The target is a DUF3303 domain-containing protein.

Target sequence: MPKFMVIETFKPNCRDLAYERFHQQGRLLPSGLHYLDSWLEANGNRCFQLMETSDIALFDQWIAHWEDLVSFEVIELGEKPQL

Starting minibinder: NRALRKIRRLLREFSPEEVRVIREAVAKHPRVSLETIEALVSFFYKQRKIKGGKLDLEFIARIANKQLAAAEGEEPDEEELAALLAFMRELENQ

Predicted complex (target, then binder):
Amino acid sequence: MPKFMVIETFKPNCRDLAYERFHQQGRLLPSGLHYLDSWLEANGNRCFQLMETSDIALFDQWIAHWEDLVSFEVIELGEKPQL
Amino acid sequence: NRALRKIRRLLREFSPEEVRVIREAVAKHPRVSLETIEALVSFFYKQRKIKGGKLDLEFIARIANKQLAAAEGEEPDEEELAALLAFMRELENQ
């Protein structure tokens, strides 16, 4: 199943509001879009979130719940680098 | 002002009681930017969509006062803020 790195950037004045929505309603993920793991940037401004889905259109559905508070960049991941 | 236009557009979707609670919170925290108020109103608009209806007024009051108090000390445009407050009074009396 294709994996994606999603970079989430809080819009100005939106961090506490985003945490409030998360505490009240969770991630609001549509069926078929899966959260795997995430890491907050050390300065707290961005979140790097690993996700997977076979239907990339589900990102639009999910982002619609959050786009008032968060800007998104969705990056499809390829193979692990060969060293 | 783009923030003012967006705030006005979104507020038309709220009940008079919801608008009154938002206006009361904004009036208590006069040193906040329109961008802060825009973020707050956009948040409540999306919460109404997720819930599928009118928000609990105590929830609005708690979140609005907490968010605006944390932002106090910004550089407000007094003319635009006064226009926004007048607009909200108009909506809450409909």
């Amino acid at each position: 199943m294709p994996k994606f790195m999603v970079i989430e950037t809080f819009k100005p004045n939106c961090r506490d509001l985003a945490y409030e929505r998360f505490h009240q309603q969770g991630r609001l993920l549509p069926s078929g879009l899966h959260y795997l793991d995430s890491w907050l940037e050390a300065n707290g401004n961005r979140c790097f979130q690993l996700m997977e889905t076979s239907d990339i259109a589900l990102f639009d559905q999910w982002i619609a719940h959050w786009e008032d508070l968060v800007s998104f960049e969705v990056i499809e991941l390829g193979e692990k680098p060969q060293l | 002002n783009r923030a003012l236009r967006k705030i006005r557009r979104l507020l038309r979707e709220f009940s008079p009681e919801e608008v009154r609670v938002i206006r009361e919170a904004v009036a208590k925290h006069p040193r906040v930017s329109l961008e802060t108020i825009e973020a707050l109103v956009s948040f409540f608009y999306k919460q109404r969509k997720i819930k599928g209806g009118k928000l609990d007024l105590e929830f609005i009051a708690r979140i609005a006062n907490k968010q605006l108090a944390a932002a106090e000390g910004e550089e407000p445009d007094e003319e635009e803020l006064a226009a926004l407050l007048a607009f909200m009074r108009e909506l809450e009396n409909q």

All structures and binding effects described here are computed predictions, not experimental measurements.

The first step makes four substitutions in the binder: p.Ala39Val, p.Phe43Tyr, p.Ile50Gln and p.Glu74Tyr. On helix 3, Phe43 lies against target Leu17, Glu20, Arg21 and Leu69, and Ile50 against target Arg21 and Leu28. Binder Ala39 and the loop residue Glu74 only graze the target around Asn13. The variant ranks far lower than the start, which remains the current lead, and it cannot be placed reliably on the target. Adding polar groups beside the target's leucines may be costly, but no single substitution can be blamed.

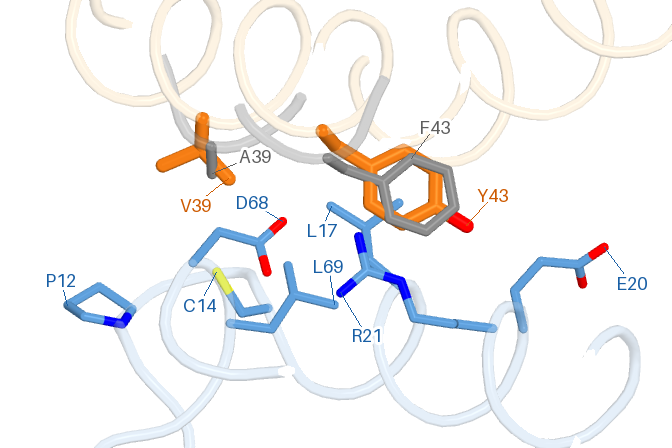
Substitutions p.Phe43Tyr and p.Ala39Val near target Pro12, Leu17, Arg21 and Leu69, with old side chains gray, new ones orange and target residues blue. Each close-up shows one of several predicted models, with close polar atoms joined by dashes; the text counts only contacts that most of the models share.

Next come p.Phe43His, p.Phe59Asp, p.Arg62Val and p.Glu74Met. Two of these sit on binder helix 4, where Phe59 brushes target Glu20 and Gln24, and Arg62 forms a salt bridge with that glutamate. This design scores far below the current lead, and its binding mode is uncertain. Removing a positive charge and adding a negative one near target Glu20 plausibly causes repulsion, while histidine offers less nonpolar surface than phenylalanine.

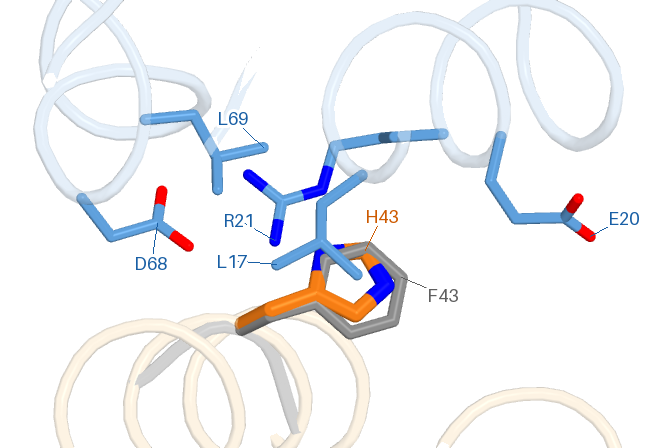
Substitution p.Phe43His, overlaid on the earlier pose, with target Leu17, Glu20, Arg21 and Leu69.

Step three, p.Ala83Glu, changes a helix 5 residue that has no stable contact with the target. It is predicted to be harmless but brings no gain, so it is not kept. Although binder Ala39 now rests against target Asn13, the new glutamate finds no partner, which probably explains the unchanged rank.

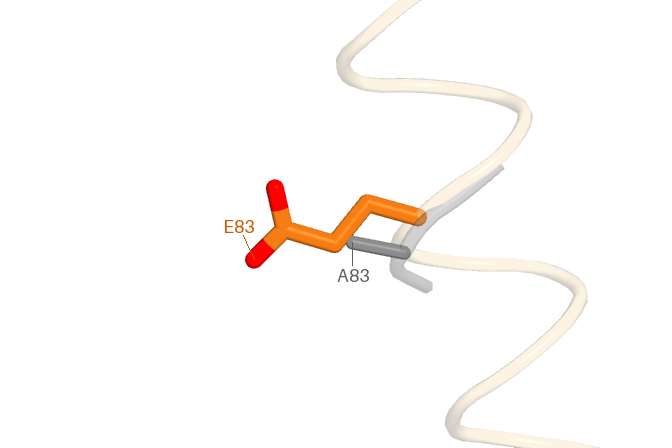
Substitution p.Ala83Glu, with no target residue near enough to draw.

Step four is p.Ala39Asn alone, at an alanine that lightly touches target Pro12, Asn13, Cys14 and Leu17. Predicted affinity is lower, and the current lead stands. The asparagine hydrogen-bonds to the backbone of target Pro12 and contacts Cys14, while binder Ile50 reaches target Gln25 and binder Glu74 hydrogen-bonds to target Asn13. These added contacts do not explain the decline.

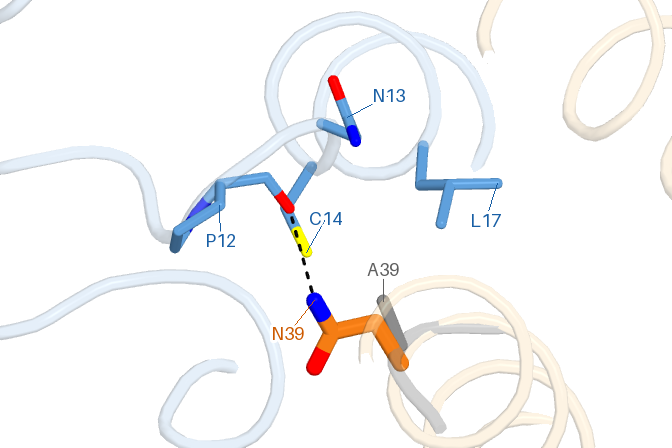
Substitution p.Ala39Asn beside target Pro12, Asn13, Cys14 and Leu17.

Step five combines p.Ala39Asn with p.Phe59Tyr, p.Gln67Thr and p.Ala70Lys on helix 4. Beforehand, binder Gln67 hydrogen-bonds to the backbone of target Asn13 and leans on Leu17, whereas binder Phe59 only skims the target and Ala70 has no steady partner. The combination ranks higher and becomes the current lead.

Binder Asn39 repeats its contacts with target Pro12 and Cys14. The new Tyr59 lies against target Glu20 and Gln24 and hydrogen-bonds to the glutamate, and the new Lys70 forms a salt bridge with target Asp16. Binder Glu35, Thr36 and Ile50 also settle against target Pro12, Asn13 and Gln25, respectively. In exchange, the shorter Thr67 hardly reaches the target, binder Arg62 loses its salt bridge, and binder Lys46 leaves target His65. Since p.Ala39Asn alone ranks lower, the gain seems to need the helix 4 changes, perhaps because a hydroxyl and a positive charge suit the target's acidic side chains.

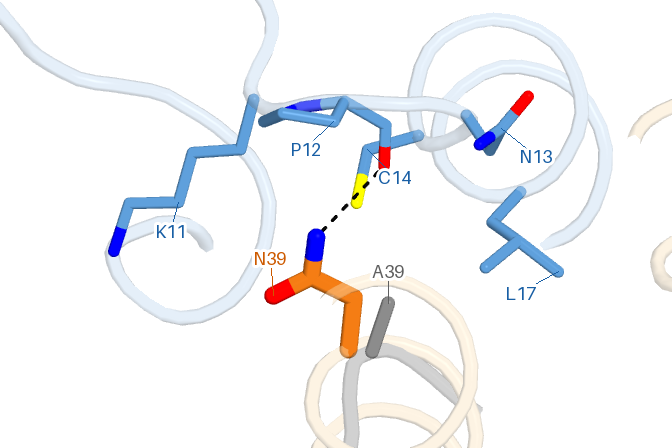
Substitution p.Ala39Asn with target Lys11, Pro12, Asn13, Cys14 and Leu17.

Step six introduces p.Ser42Ala, p.Ile50Leu, p.Tyr59Phe and p.Ile63Leu. Binder Ser42 grazes target Asp68, Ile50 contacts target Arg21 and Gln25, and Tyr59 and Ile63 both meet target Glu20. The result scores about level with the current lead and is not adopted. Leu50 adds target Leu28, Leu63 adds target Leu17, and binder Gln47 gains a hydrogen bond to target Gln24, but Phe59 lacks the hydroxyl that bonded to target Glu20. Gains and losses may cancel.

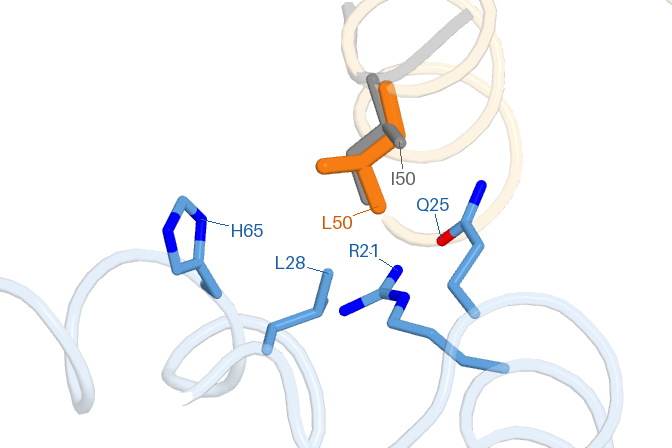
Substitution p.Ile50Leu near target Arg21, Gln25, Leu28 and His65.

In step seven the substitutions are p.Gln47Met, p.Arg62Gln, p.Thr67Val and p.Ala71Met. Gln47, on helix 3, hydrogen-bonds to target Arg21; the other three, on helix 4, touch the target lightly at most. The set is predicted to impair binding greatly. Met47 lies against target Arg21 and Gln25, Val67 against target Leu17 and Met71 against target Asn13, yet the hydrogen bond is gone and binder Thr36 no longer packs against that asparagine. Nonpolar contact may be a poor replacement at these largely polar sites.

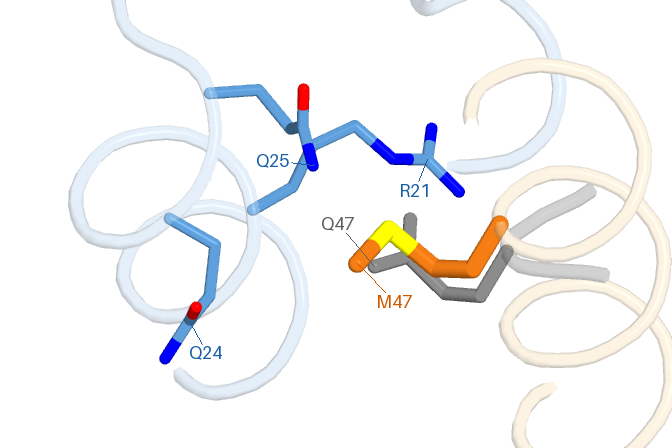
Substitution p.Gln47Met with target Arg21, Gln24 and Gln25.

Step eight tries p.Glu35Tyr, p.Thr36Tyr, p.Arg62His and p.Thr67Val. On helix 3, Glu35 rests on target Pro12 and Thr36 hydrogen-bonds to target Asn13, while the helix 4 pair contributes little contact. Predicted affinity is much lower, and no dependable pose emerges. Two bulky rings may not fit against the target loop where smaller side chains sat.

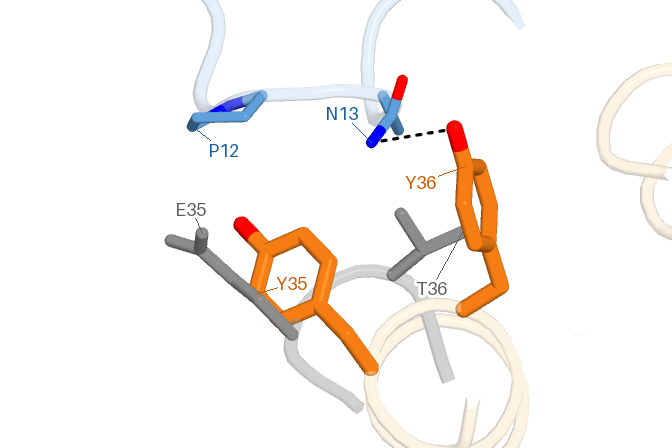
Substitutions p.Thr36Tyr and p.Glu35Tyr beside target Pro12 and Asn13.

Step nine brings p.Phe43Trp, p.Gln47Ile, p.Tyr59Val and p.Glu74Met. Binder Phe43 occupies the patch around target Leu17 and Leu69, and the other three hydrogen-bond to target Arg21, Glu20 and Asn13, respectively. The variant ranks far lower, with its placement unresolved. Isoleucine, valine and methionine cannot reproduce those hydrogen bonds, and tryptophan may be too large for the patch.

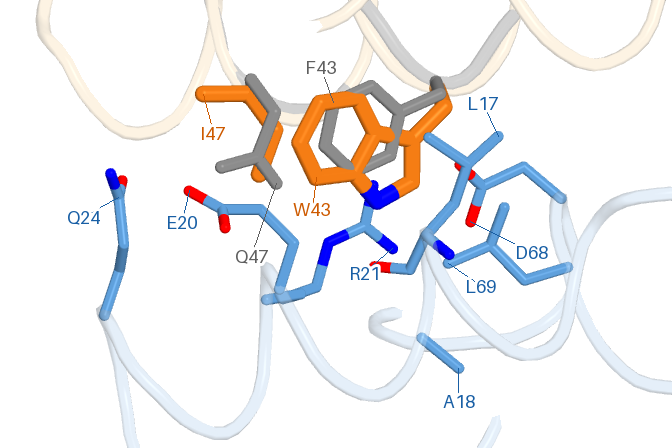
Substitutions p.Phe43Trp and p.Gln47Ile, overlaid on the earlier pose, with target Leu17, Glu20, Arg21, Gln24 and Leu69.

Step ten consists of p.Phe43Leu, p.Lys46Arg, p.Gln47Leu and p.Ala71Gly. Lys46, on helix 3, runs along target Arg21 and Asp68 and hydrogen-bonds to the backbone of target Ala64. Binder Phe43 and Gln47 meet the same arginine, and Ala71 brushes target Asn13. Together the changes are predicted to be very harmful, leaving no trustworthy model of the complex. Altering so much around target Arg21 at once is a possible cause.

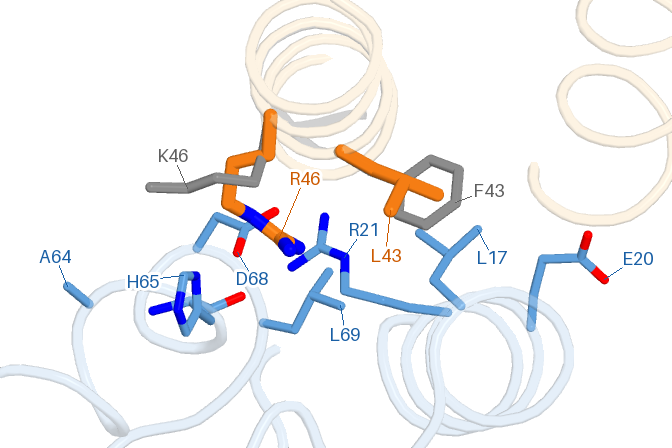
Substitutions p.Phe43Leu and p.Lys46Arg, overlaid on the earlier pose, with target Leu17, Arg21, Ala64 and Asp68.

Step eleven makes p.Glu35Leu, p.Lys46Trp, p.Tyr59Glu and p.Lys70Met, at residues whose target partners include Pro12, Asp68, Glu20 and Asp16, respectively. It scores far below the current lead, and the new contacts cannot be assigned. Charge offers a likely reason: two lysines disappear from beside target aspartates, and a glutamate arrives near target Glu20.

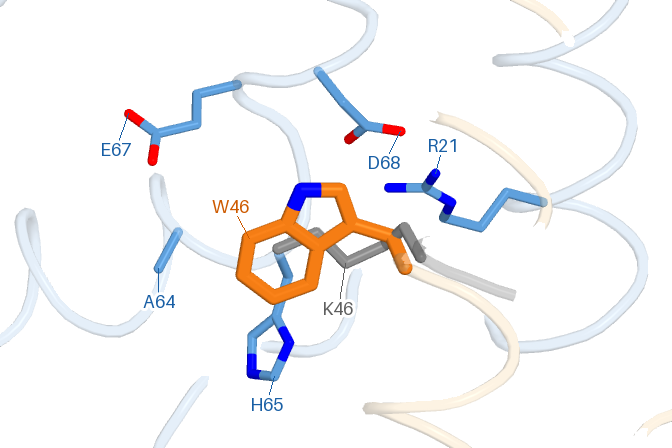
Substitution p.Lys46Trp near target Arg21, Ala64, His65 and Asp68.

Step twelve stays within helix 3, with p.Glu35Gln, p.Asn39Gln, p.Phe43Val and p.Lys46His. The first two positions contact target Pro12, and the other two contact target Arg21 and its surroundings. Predicted affinity falls sharply, and the pose is uncertain. Valine probably covers too little of the phenylalanine's site, and a longer amide at binder position 39 may miss the backbone hydrogen bond.

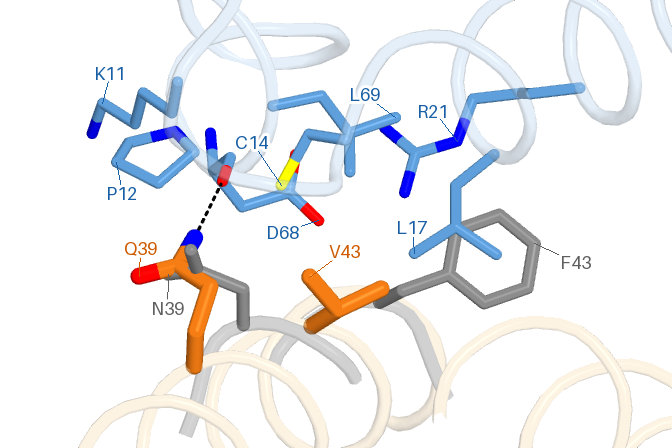
Substitutions p.Phe43Val and p.Asn39Gln with target Pro12, Cys14, Leu17, Arg21 and Leu69.

Step thirteen tests p.Ile50Leu by itself, where the isoleucine contacts target Arg21 and Gln25. It is predicted to improve binding, and this design becomes the current lead. Leucine keeps both partners and also reaches target Leu28, while binder Lys46 regains target His65. Moving the side chain's branch farther from the backbone seems to give a better nonpolar fit. The level result in step six suggests that its companions there offset this benefit.

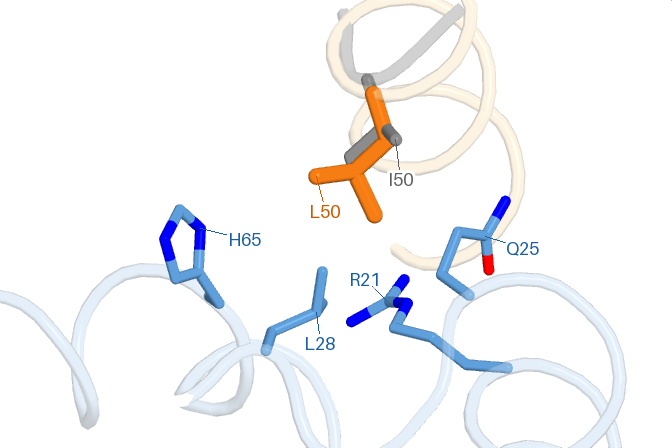
Substitution p.Ile50Leu among target Arg21, Gln25, Leu28 and His65.

Step fourteen applies p.Asn39Met, p.Phe43Asp, p.Leu50His and p.Ile63Val. Binder Asn39 bonds to the target backbone, Phe43 and Leu50 cover target leucines, and Ile63 rests on target Glu20. The design ranks far lower and has no reliable pose. An aspartate would plausibly be unwelcome between target Leu17, Leu69 and the like-charged Glu20, though the other changes may also contribute.

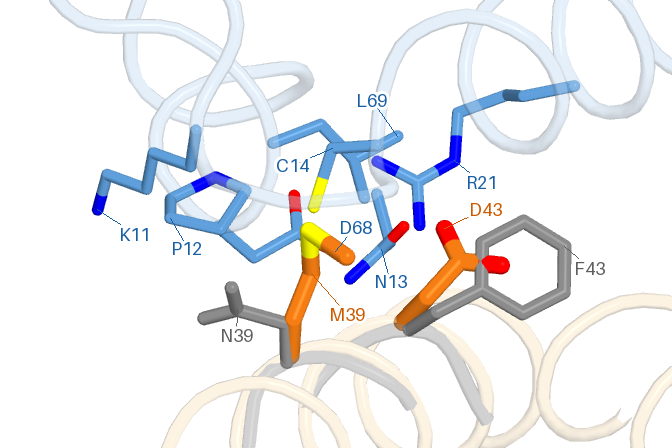
Substitutions p.Phe43Asp and p.Asn39Met, overlaid on the earlier pose, with target Pro12, Cys14, Arg21 and Leu69.

Step fifteen is p.Lys46Gln. The lysine lies along target Arg21, His65 and Asp68 and bonds to the backbone of target Ala64. Predicted affinity is about unchanged, and the current lead keeps its lysine. Glutamine retains only target Arg21 and Asp68, suggesting that neither the positive charge nor the backbone bond is essential here. Loss of this charge alone is therefore unlikely to explain step eleven.

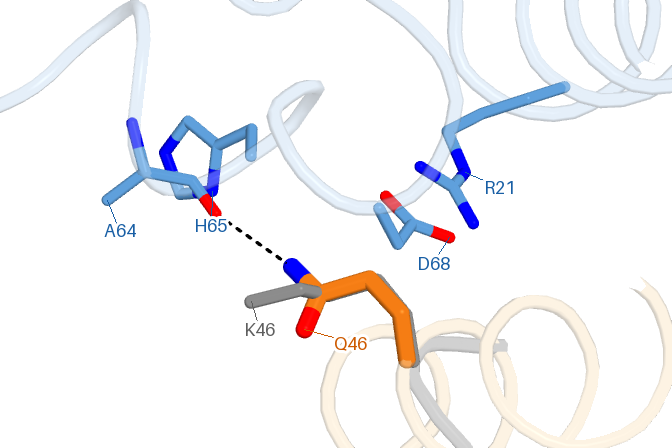
Substitution p.Lys46Gln beside target Arg21, Ala64, His65 and Asp68.

Step sixteen joins p.Ser42Thr, p.Ile63Trp, p.Lys70Met and p.Glu74Arg. Binder Ser42 skims target Asp68, Ile63 contacts target Glu20, Lys70 pairs with target Asp16 despite lying near target Arg15, and Glu74 hydrogen-bonds to target Asn13. The variant scores far below the current lead. Thr42 presses on target Asp68 and Trp63 spreads across target Asp16, Leu17 and Glu20. However, the salt bridge vanishes, binder positions 36 and 74 lose their hydrogen bonds to target Asn13, and binder Glu35 leaves target Pro12. The extra packing apparently cannot make up for these losses.

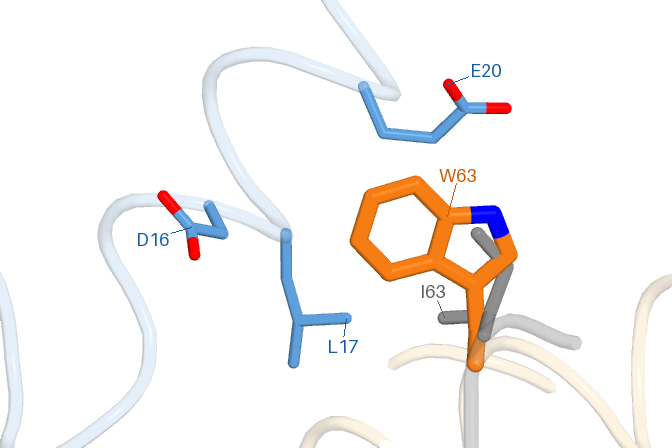
Substitution p.Ile63Trp with target Asp16, Leu17 and Glu20.

The best design overall comes from step thirteen. It carries p.Ala39Asn, p.Ile50Leu, p.Phe59Tyr, p.Gln67Thr and p.Ala70Lys, ranks higher than the start, and has a confidently predicted interface.

Final minibinder: NRALRKIRRLLREFSPEEVRVIREAVAKHPRVSLETIENLVSFFYKQRKLKGGKLDLEYIARIANKTLAKAEGEEPDEEELAALLAFMRELENQ

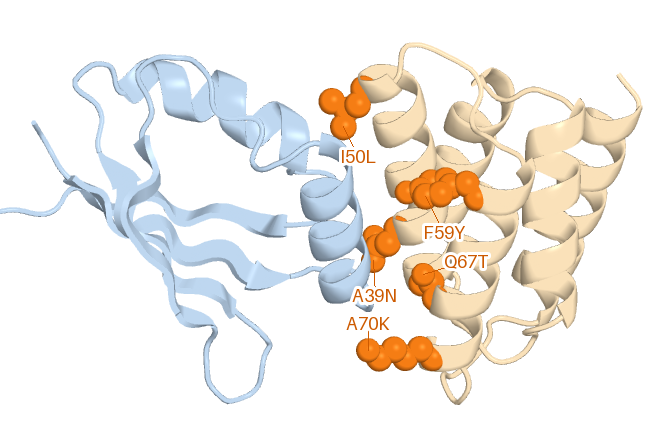
The whole final complex, with the target pale blue, the binder pale orange and side chains that differ from the start as orange spheres.

The predictions favor a binder whose helix 3 supplies a nonpolar center, with Phe43 against target Leu17, Glu20, Arg21 and Leu69, and Leu50 reaching target Leu28. Leucine at 50 is the only substitution predicted to be helpful in isolation. Every variant lacking Phe43 ranks far lower, although each carries other changes too. Binder position 46 accepts lysine or glutamine.

Around this center, the favored side chains are polar and matched to their partners: Thr36 and Glu74 for target Asn13, Gln47 for target Arg21 and Gln25, and, from helix 4, Tyr59 for target Glu20 and Lys70 for target Asp16. Support for these comes from combined substitutions, and binder Asn39, which bonds to the backbone of target Pro12, is favored only alongside the helix 4 changes. The predictions disfavor sets that put acidic residues near target Glu20, crowd target Pro12 and Asn13 with rings, or trade the surrounding hydrogen bonds and salt bridge for nonpolar bulk.